# Mutating a minibinder against a DUF952 domain-containing protein

The target was a DUF952 domain-containing protein from Alphaproteobacteria.

Target sequence: MADRIVYKILTSAEHEIFERTGSFSGSPADLADGFIHFSTGAQVPGTLDRHFSGQSDLMLLAVDCGLLDPAAMRWEPARGGQLFPHLYAVLPWGAVVAVCPVTRDANGQVQLPV

Starting binder sequence: DKEALEIVLKYIEDNKEYIKGLIKNKDPEGFQKLLNEIAAILRKKFSPEQWKKYYQQFLEELLKFIEENQ

A model of the two together, with the target as the first chain:
Amino acid sequence: MADRIVYKILTSAEHEIFERTGSFSGSPADLADGFIHFSTGAQVPGTLDRHFSGQSDLMLLAVDCGLLDPAAMRWEPARGGQLFPHLYAVLPWGAVVAVCPVTRDANGQVQLPV
Amino acid sequence: DKEALEIVLKYIEDNKEYIKGLIKNKDPEGFQKLLNEIAAILRKKFSPEQWKKYYQQFLEELLKFIEENQ
């Protein structure tokens, strides 16, 4: 259960389309790679720093892996050799359990919605 | 940028009846096929940095269209 929640960072437009249409196939990088990139809670700050530096109007979505097909989720090496959660399927809106804007607290830590 | 906006707007106009159908039927798979298609068109024509930007513009225009046709 401790590793049940994974996180996706989306632009505001991506979040709105996802919520309104009920499904999400990926951001541009995901579409190019053929799977949806997630981060663990610990990986979120690194993802923001490496891929979203200088961007505003970002949303952080918490996704419950227990609501996904376990056969579609893979933990694969990526930057720095760490294992990252990758979803080889469409992400349904029903698997999103929380959403918040990307923010940092007084200590510079990213606030996770769950 | 002007060329990209023309592509995005023309795509929505050319597919407007199909998109209206997706809205009415609440068809998530249909929306995903639409998004994959425009992403492929943009990826083929523009650099990686450009097509990501133009894809975001498409999403913004699609949101306007959805709101006008709910």

All structures and binding changes were computed predictions, and none was checked by experiment.

1. Trp51→Phe + Leu63→Tyr made the modelled interaction much weaker than in the starting design. Binder Trp51 had rested against target Pro28, and Leu63 against target Ala13, Glu16 and Ile17. The candidate could not be placed reliably on the target, so the smaller ring at 51, the extra bulk at 63 or both may have been responsible.

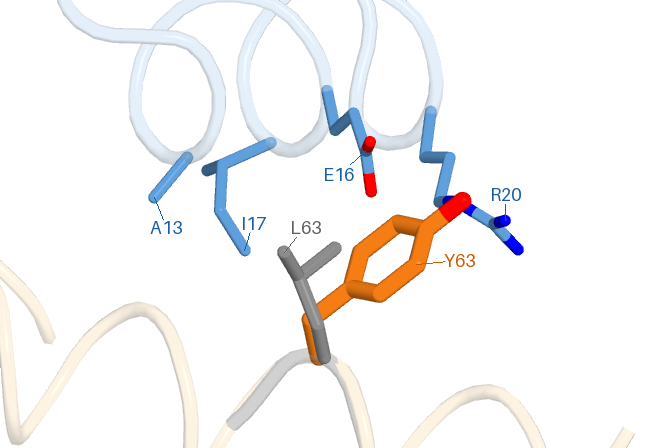
Leu63→Tyr is overlaid on the earlier pose beside target Ala13, Glu16, Ile17 and Arg20, with the old side chain gray, the new one orange and target residues blue. Here and below, any dashes link polar atoms that lie close in one sampled model; the description keeps to bonds found in a majority of the models.

2. Gln50→Lys left the modelled interaction about the same. Neither side chain, in the binder's third helix, made a lasting contact with the target, so the added charge probably had nothing to act on. The starting design was kept.

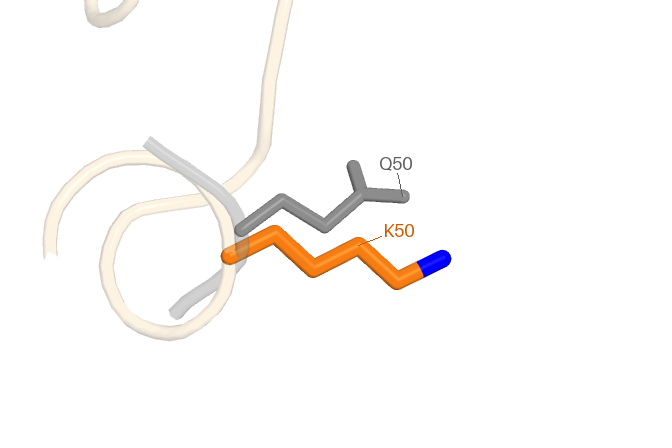
Gln50→Lys is shown with no target residue close enough to draw.

3. With Phe31→Ile + Gln32→Met, the modelled interaction became far weaker. In the binder's second helix, Phe31 had leaned on target Thr21, while Gln32 lay along target Ser23, Phe24 and Ser25, hydrogen-bonding to both serines. No dependable bound structure emerged, and the effects of the two mutations could not be separated.

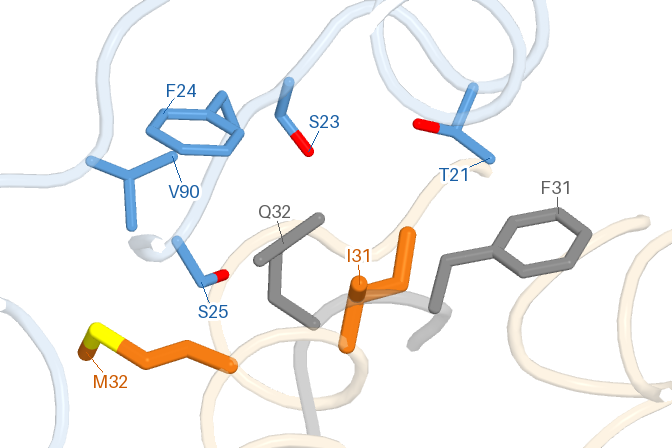
Phe31→Ile + Gln32→Met appears with target Thr21, Ser23, Phe24, Ser25 and Val90.

4. Phe31→His + Leu63→Val weakened the modelled interaction. Both new side chains kept their predecessors' partners, and binder Pro28 and Ile66 gained contacts with target Thr21 and Arg20, respectively. However, binder Leu59 left target Ala13, and binder Glu67 lost its salt bridge to target Arg20. A more polar ring or a shorter aliphatic chain may have seated the helices less well.

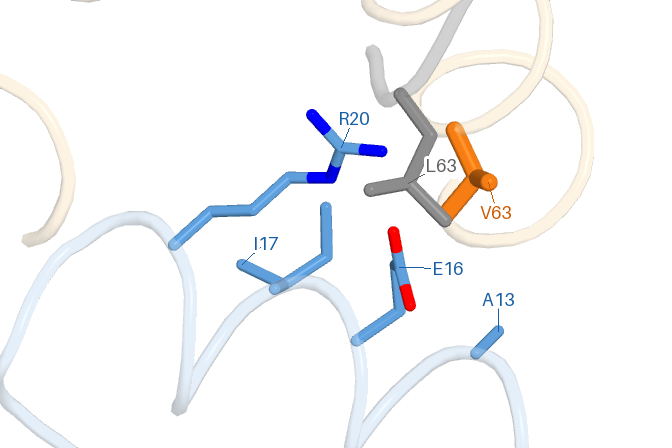
Leu63→Val is shown beside target Ala13, Glu16, Ile17 and Arg20.

5. Leu59→Ile gave a much weaker modelled interaction. From the third helix, leucine had reached target Ala13, Glu14 and Ile17; isoleucine missed Ile17, and binder Leu63 traded target Ala13 for Arg20. The two residues are isomers, so shape was the likely cause: branching next to the backbone seemed a poor match for this target helix.

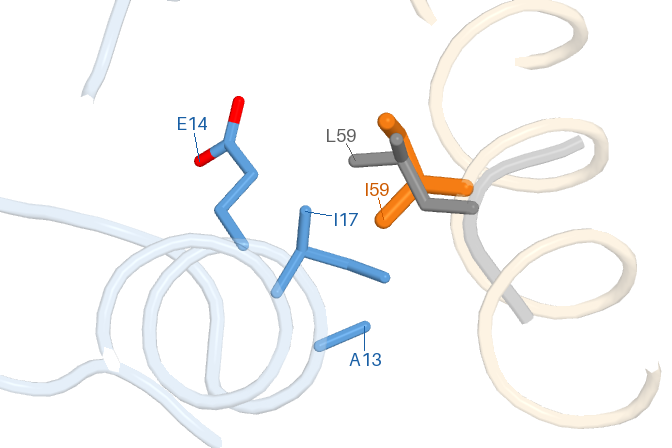
Leu59→Ile is drawn with target Ala13, Glu14 and Ile17.

6. After Glu60→Asp, the modelled interaction was weaker. Either acid only grazed target Ala13, but the neighbouring binder residue, Leu59, lost touch with target Ala13 and Ile17. Aspartate favors helices less than glutamate does, and may have disturbed the packing indirectly.

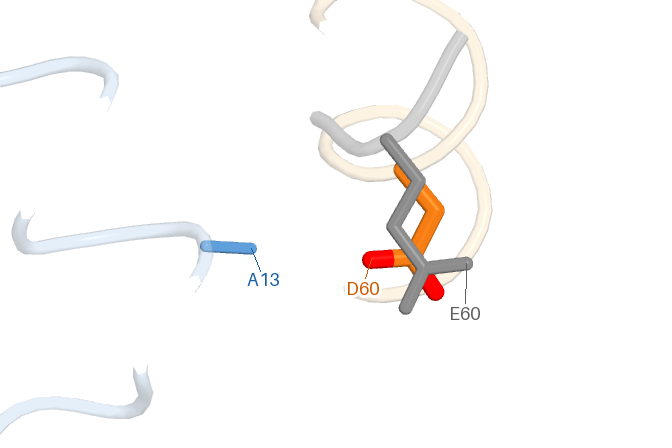
Glu60→Asp appears next to target Ala13.

7. Gln32→Ala strengthened the modelled interaction. The glutamine's hydrogen bonds to target Ser23 and Ser25 disappeared, and the alanine's methyl group met target Val90. Binder Pro28 also settled against target Gly22, and binder Asn36 formed a hydrogen bond to target Ser25. The small side chain probably let the second helix fit this loop more closely. This candidate became the best design so far.

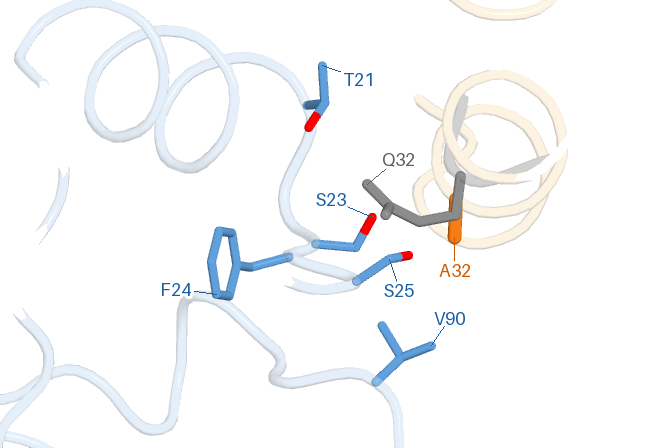
Gln32→Ala is shown among target Thr21, Ser23, Phe24, Ser25 and Val90.

8. Lys52→Asp, made on that new background, hardly changed the modelled interaction and was not kept. Both side chains touched target Pro28, an uncharged partner, which may be why reversing the charge mattered so little. Binder Ala32 lost its contact with target Val90 at no apparent cost.

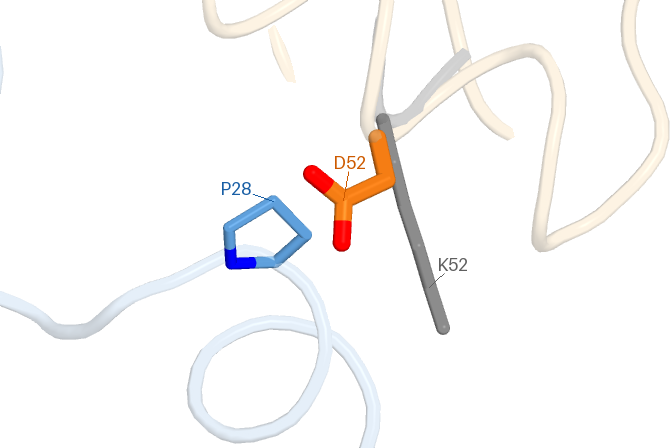
Lys52→Asp is drawn beside target Pro28.

9. Pro28→Lys + Tyr55→Gly in the binder sharply weakened the modelled interaction. Binder Pro28 had sat against target Gly22, with a backbone hydrogen bond to target Ser23, while Tyr55 covered target Pro28 and Leu31. Glycine removed that ring and may have loosened the third helix, but with two mutations and no trustworthy bound structure, the cause remained open.

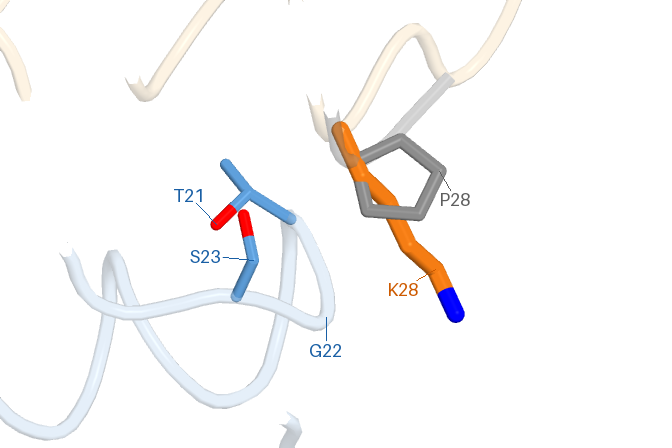
Binder Pro28→Lys appears with target Thr21, Gly22 and Ser23.

10. With Asn36→Lys + Glu67→Asp, the modelled interaction grew stronger. Binder Lys36 lay against target Ser25, where asparagine had made a hydrogen bond. Binder Asp67 kept the salt bridge to target Arg20 without the glutamate's additional packing. These contacts did not clearly explain the gain, and neither mutation was tested alone. Both joined Ala32 in the best design so far.

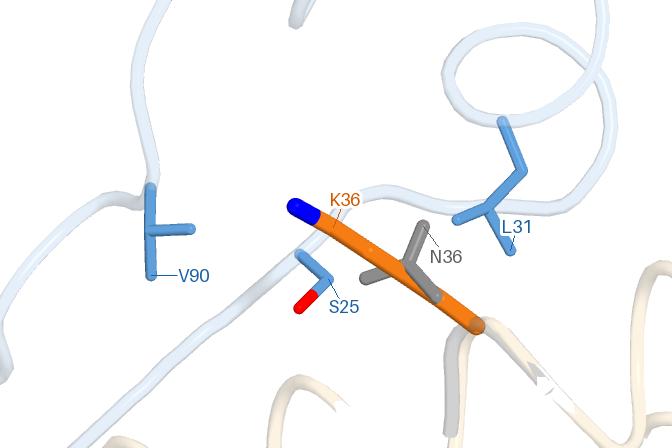
Asn36→Lys is shown with target Ser25, Leu31 and Val90.

11. Binder Pro28→Ala + Gln56→Asn produced no real change in the modelled interaction and was not adopted. Alanine preserved the proline's contacts. Asn56 gave up the hydrogen bonds to target Thr11 and Glu14, only brushing the latter, while the backbone of binder Ala32 gained one to target Ser25. Either the glutamine's bonds were worth little or the changes offset each other.

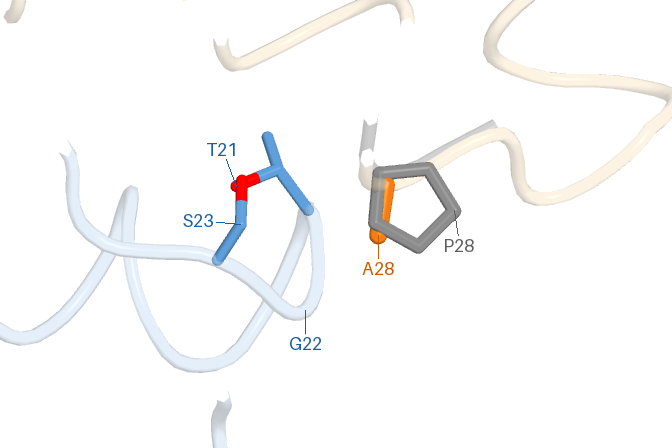
Binder Pro28→Ala is drawn alongside target Thr21, Gly22 and Ser23.

12. Gln56→Lys + Gln70→Met made the modelled interaction weaker. Lys56 lost the hydrogen bonds to target Thr11 and Glu14 and just skimmed target Asp57, while Met70, at the binder's end, lost the one to target Arg20. Binder Ala32 gained its backbone bond to target Ser25, but binder Leu59 slipped off target Ala13. Since candidate 11 had tolerated losing the bonds at 56, the other losses or the lysine itself may have mattered more.

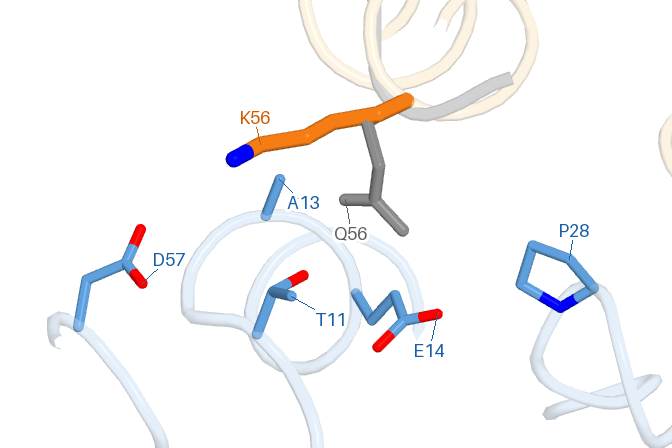
Gln56→Lys appears with target Thr11, Ala13, Glu14, Pro28 and Asp57.

13. Under Lys52→Asn + Tyr55→Phe, the modelled interaction held roughly steady. Asn52 still met target Pro28, and Phe55 still covered target Pro28 and Leu31, suggesting that this nonpolar patch had little use for the tyrosine hydroxyl. The backbone bond from binder Ala32 to target Ser25 appeared again. Neither mutation was carried forward.

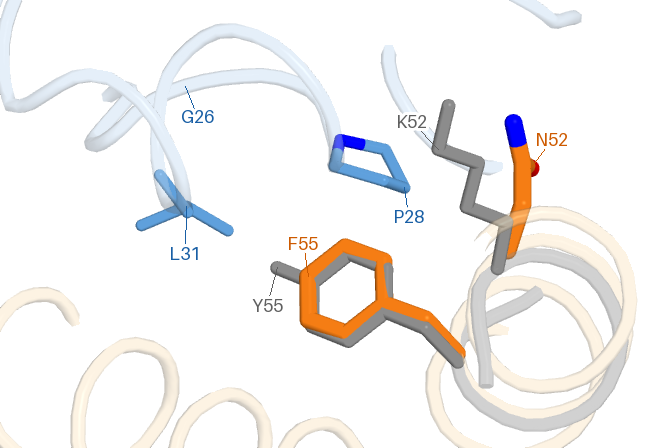
Lys52→Asn + Tyr55→Phe is shown near target Gly26, Pro28 and Leu31.

14. Binder Pro28→Ser + Leu62→Ile led to a weaker modelled interaction. Serine retained the contacts with target Gly22 and Ser23, and isoleucine still reached target Ile17. Binder Ala32 parted from target Val90, but that had been harmless in candidate 8, so the contacts left this result unexplained.

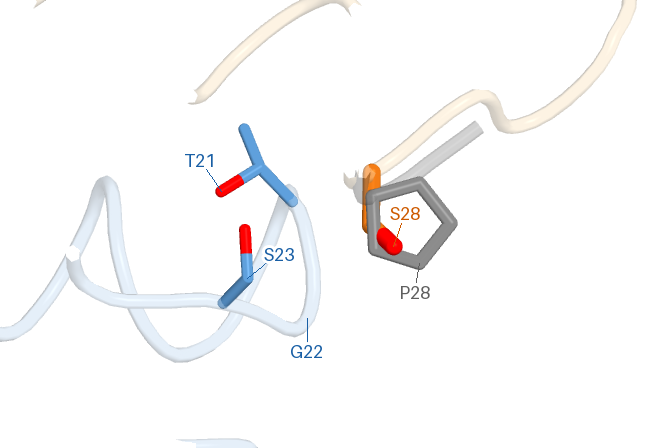
Binder Pro28→Ser is drawn with target Thr21, Gly22 and Ser23.

15. Ile66→Lys weakened the modelled interaction greatly. The isoleucine, late in the third helix, had made only glancing contact with target Ile17, Arg20 and Thr21, yet the candidate had no convincing bound arrangement. A positive charge may have been unwelcome near target Arg20, or the binder may have needed isoleucine for its own packing.

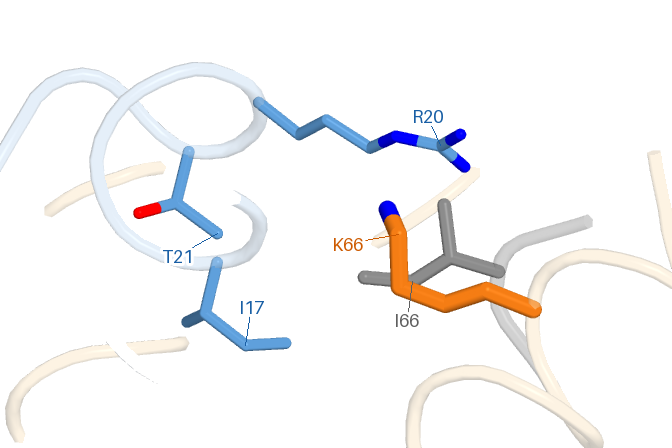
Ile66→Lys appears beside target Ile17, Arg20 and Thr21.

16. Pro48→Lys + Lys52→Asn left the modelled interaction essentially as it was, and the pair was dropped. Binder position 48 had no persistent partner on the target with either residue, and Asn52 again maintained the contact with target Pro28.

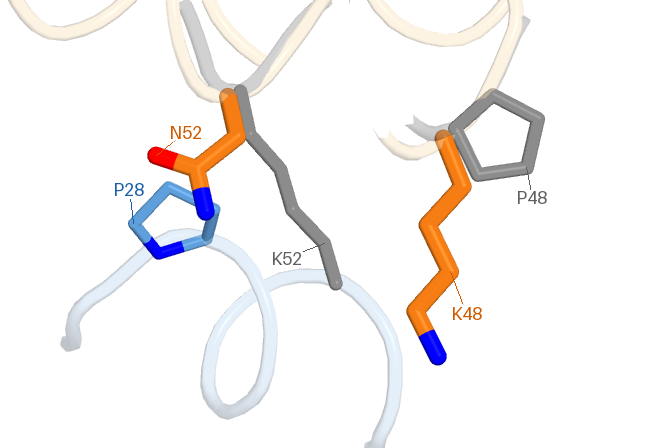
Pro48→Lys + Lys52→Asn is shown with target Pro28.

17. Ser47→Pro had no appreciable effect on the modelled interaction. In the binder loop before the third helix, neither residue engaged the target consistently, and proline's rigidity was apparently tolerated. Serine stayed.

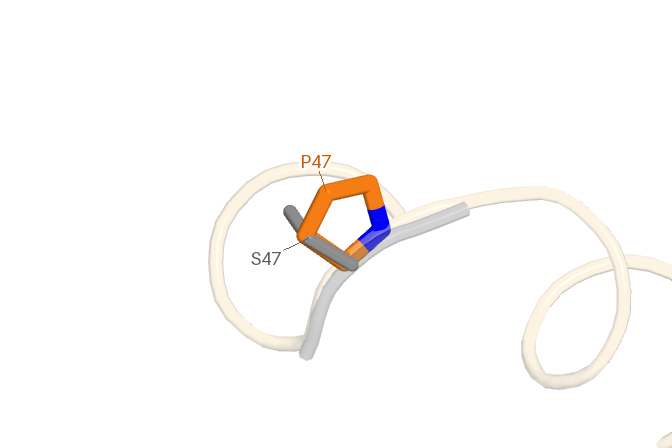
Ser47→Pro is shown without target residues, none being near enough to draw.

18. With Lys20→Ile, the modelled interaction was about as strong as in the best design so far. This site in the binder's first helix formed no stable target contact before or after, so the added hydrophobic surface presumably offered the interface nothing. Lysine was retained.

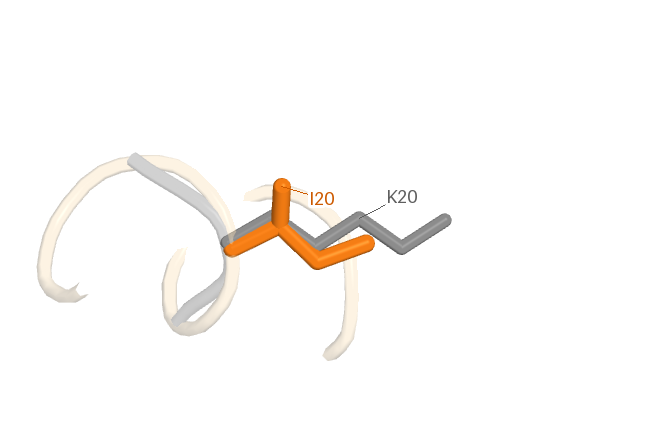
Lys20→Ile appears with no target residue in drawing range.

19. Tyr55→Phe on its own left the modelled interaction nearly unchanged and was not kept. The ring remained against target Pro28 and Leu31, and binder Ala32 gained the backbone bond to target Ser25. This single mutation supported the inference from candidate 13 that the hydroxyl was dispensable.

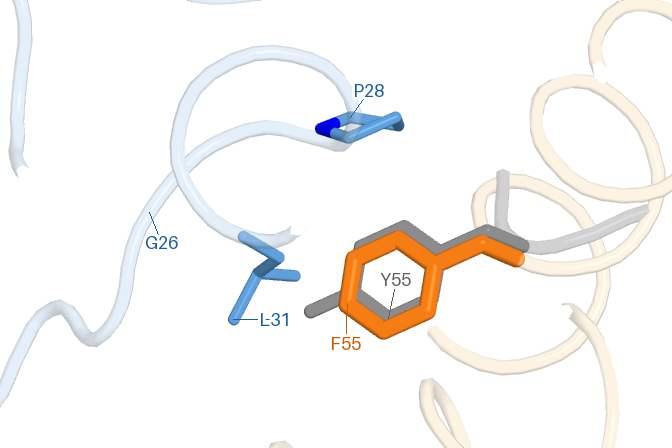
Tyr55→Phe is drawn beside target Gly26, Pro28 and Leu31.

The best design overall was candidate 10, carrying Gln32→Ala + Asn36→Lys + Glu67→Asp. Its modelled interaction was much stronger than the starting design's, and its interface was predicted with confidence.

Final binder sequence: DKEALEIVLKYIEDNKEYIKGLIKNKDPEGFAKLLKEIAAILRKKFSPEQWKKYYQQFLEELLKFIDENQ

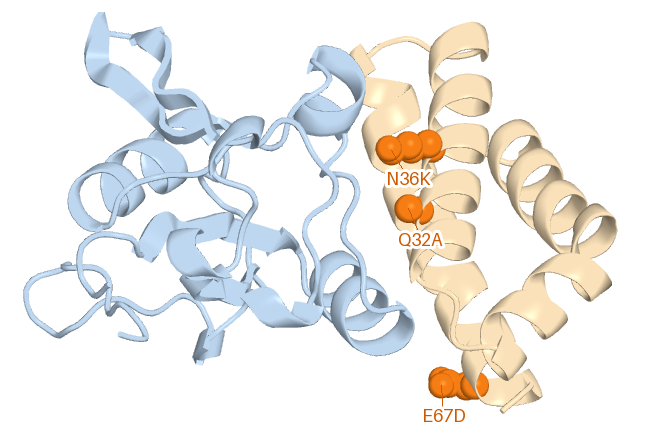
The whole final complex shows the target in pale blue, the binder in pale orange and the side chains that differ from the start as orange spheres.

Against this target, the predictions favored a hydrophobic face on the binder's third helix, with Leu59, Leu62 and Leu63 meeting the target helix around Ala13 and Ile17. The case for leucine was clearest at 59, since 62 and 63 changed only alongside other mutations. They also favored keeping aromatic rings over target Pro28 and Leu31: tryptophan at 51, and tyrosine or phenylalanine at 55. Binder Asp67 and Gln70 supplied polar partners for target Arg20, and Gln56 did so for target Thr11 and Glu14, though its hydrogen bonds seemed replaceable.

On the second helix, the predictions preferred a small alanine at 32, accompanied by Phe31 against target Thr21 and by Lys36, whose benefit was seen only together with Asp67. Binder positions 20, 47, 48, 50 and 52 tolerated the substitutions tried. The clearest things to avoid, for predicted binding, were isoleucine at 59, aspartate at 60 and lysine at 66, the last two showing that a residue could matter while scarcely reaching the target.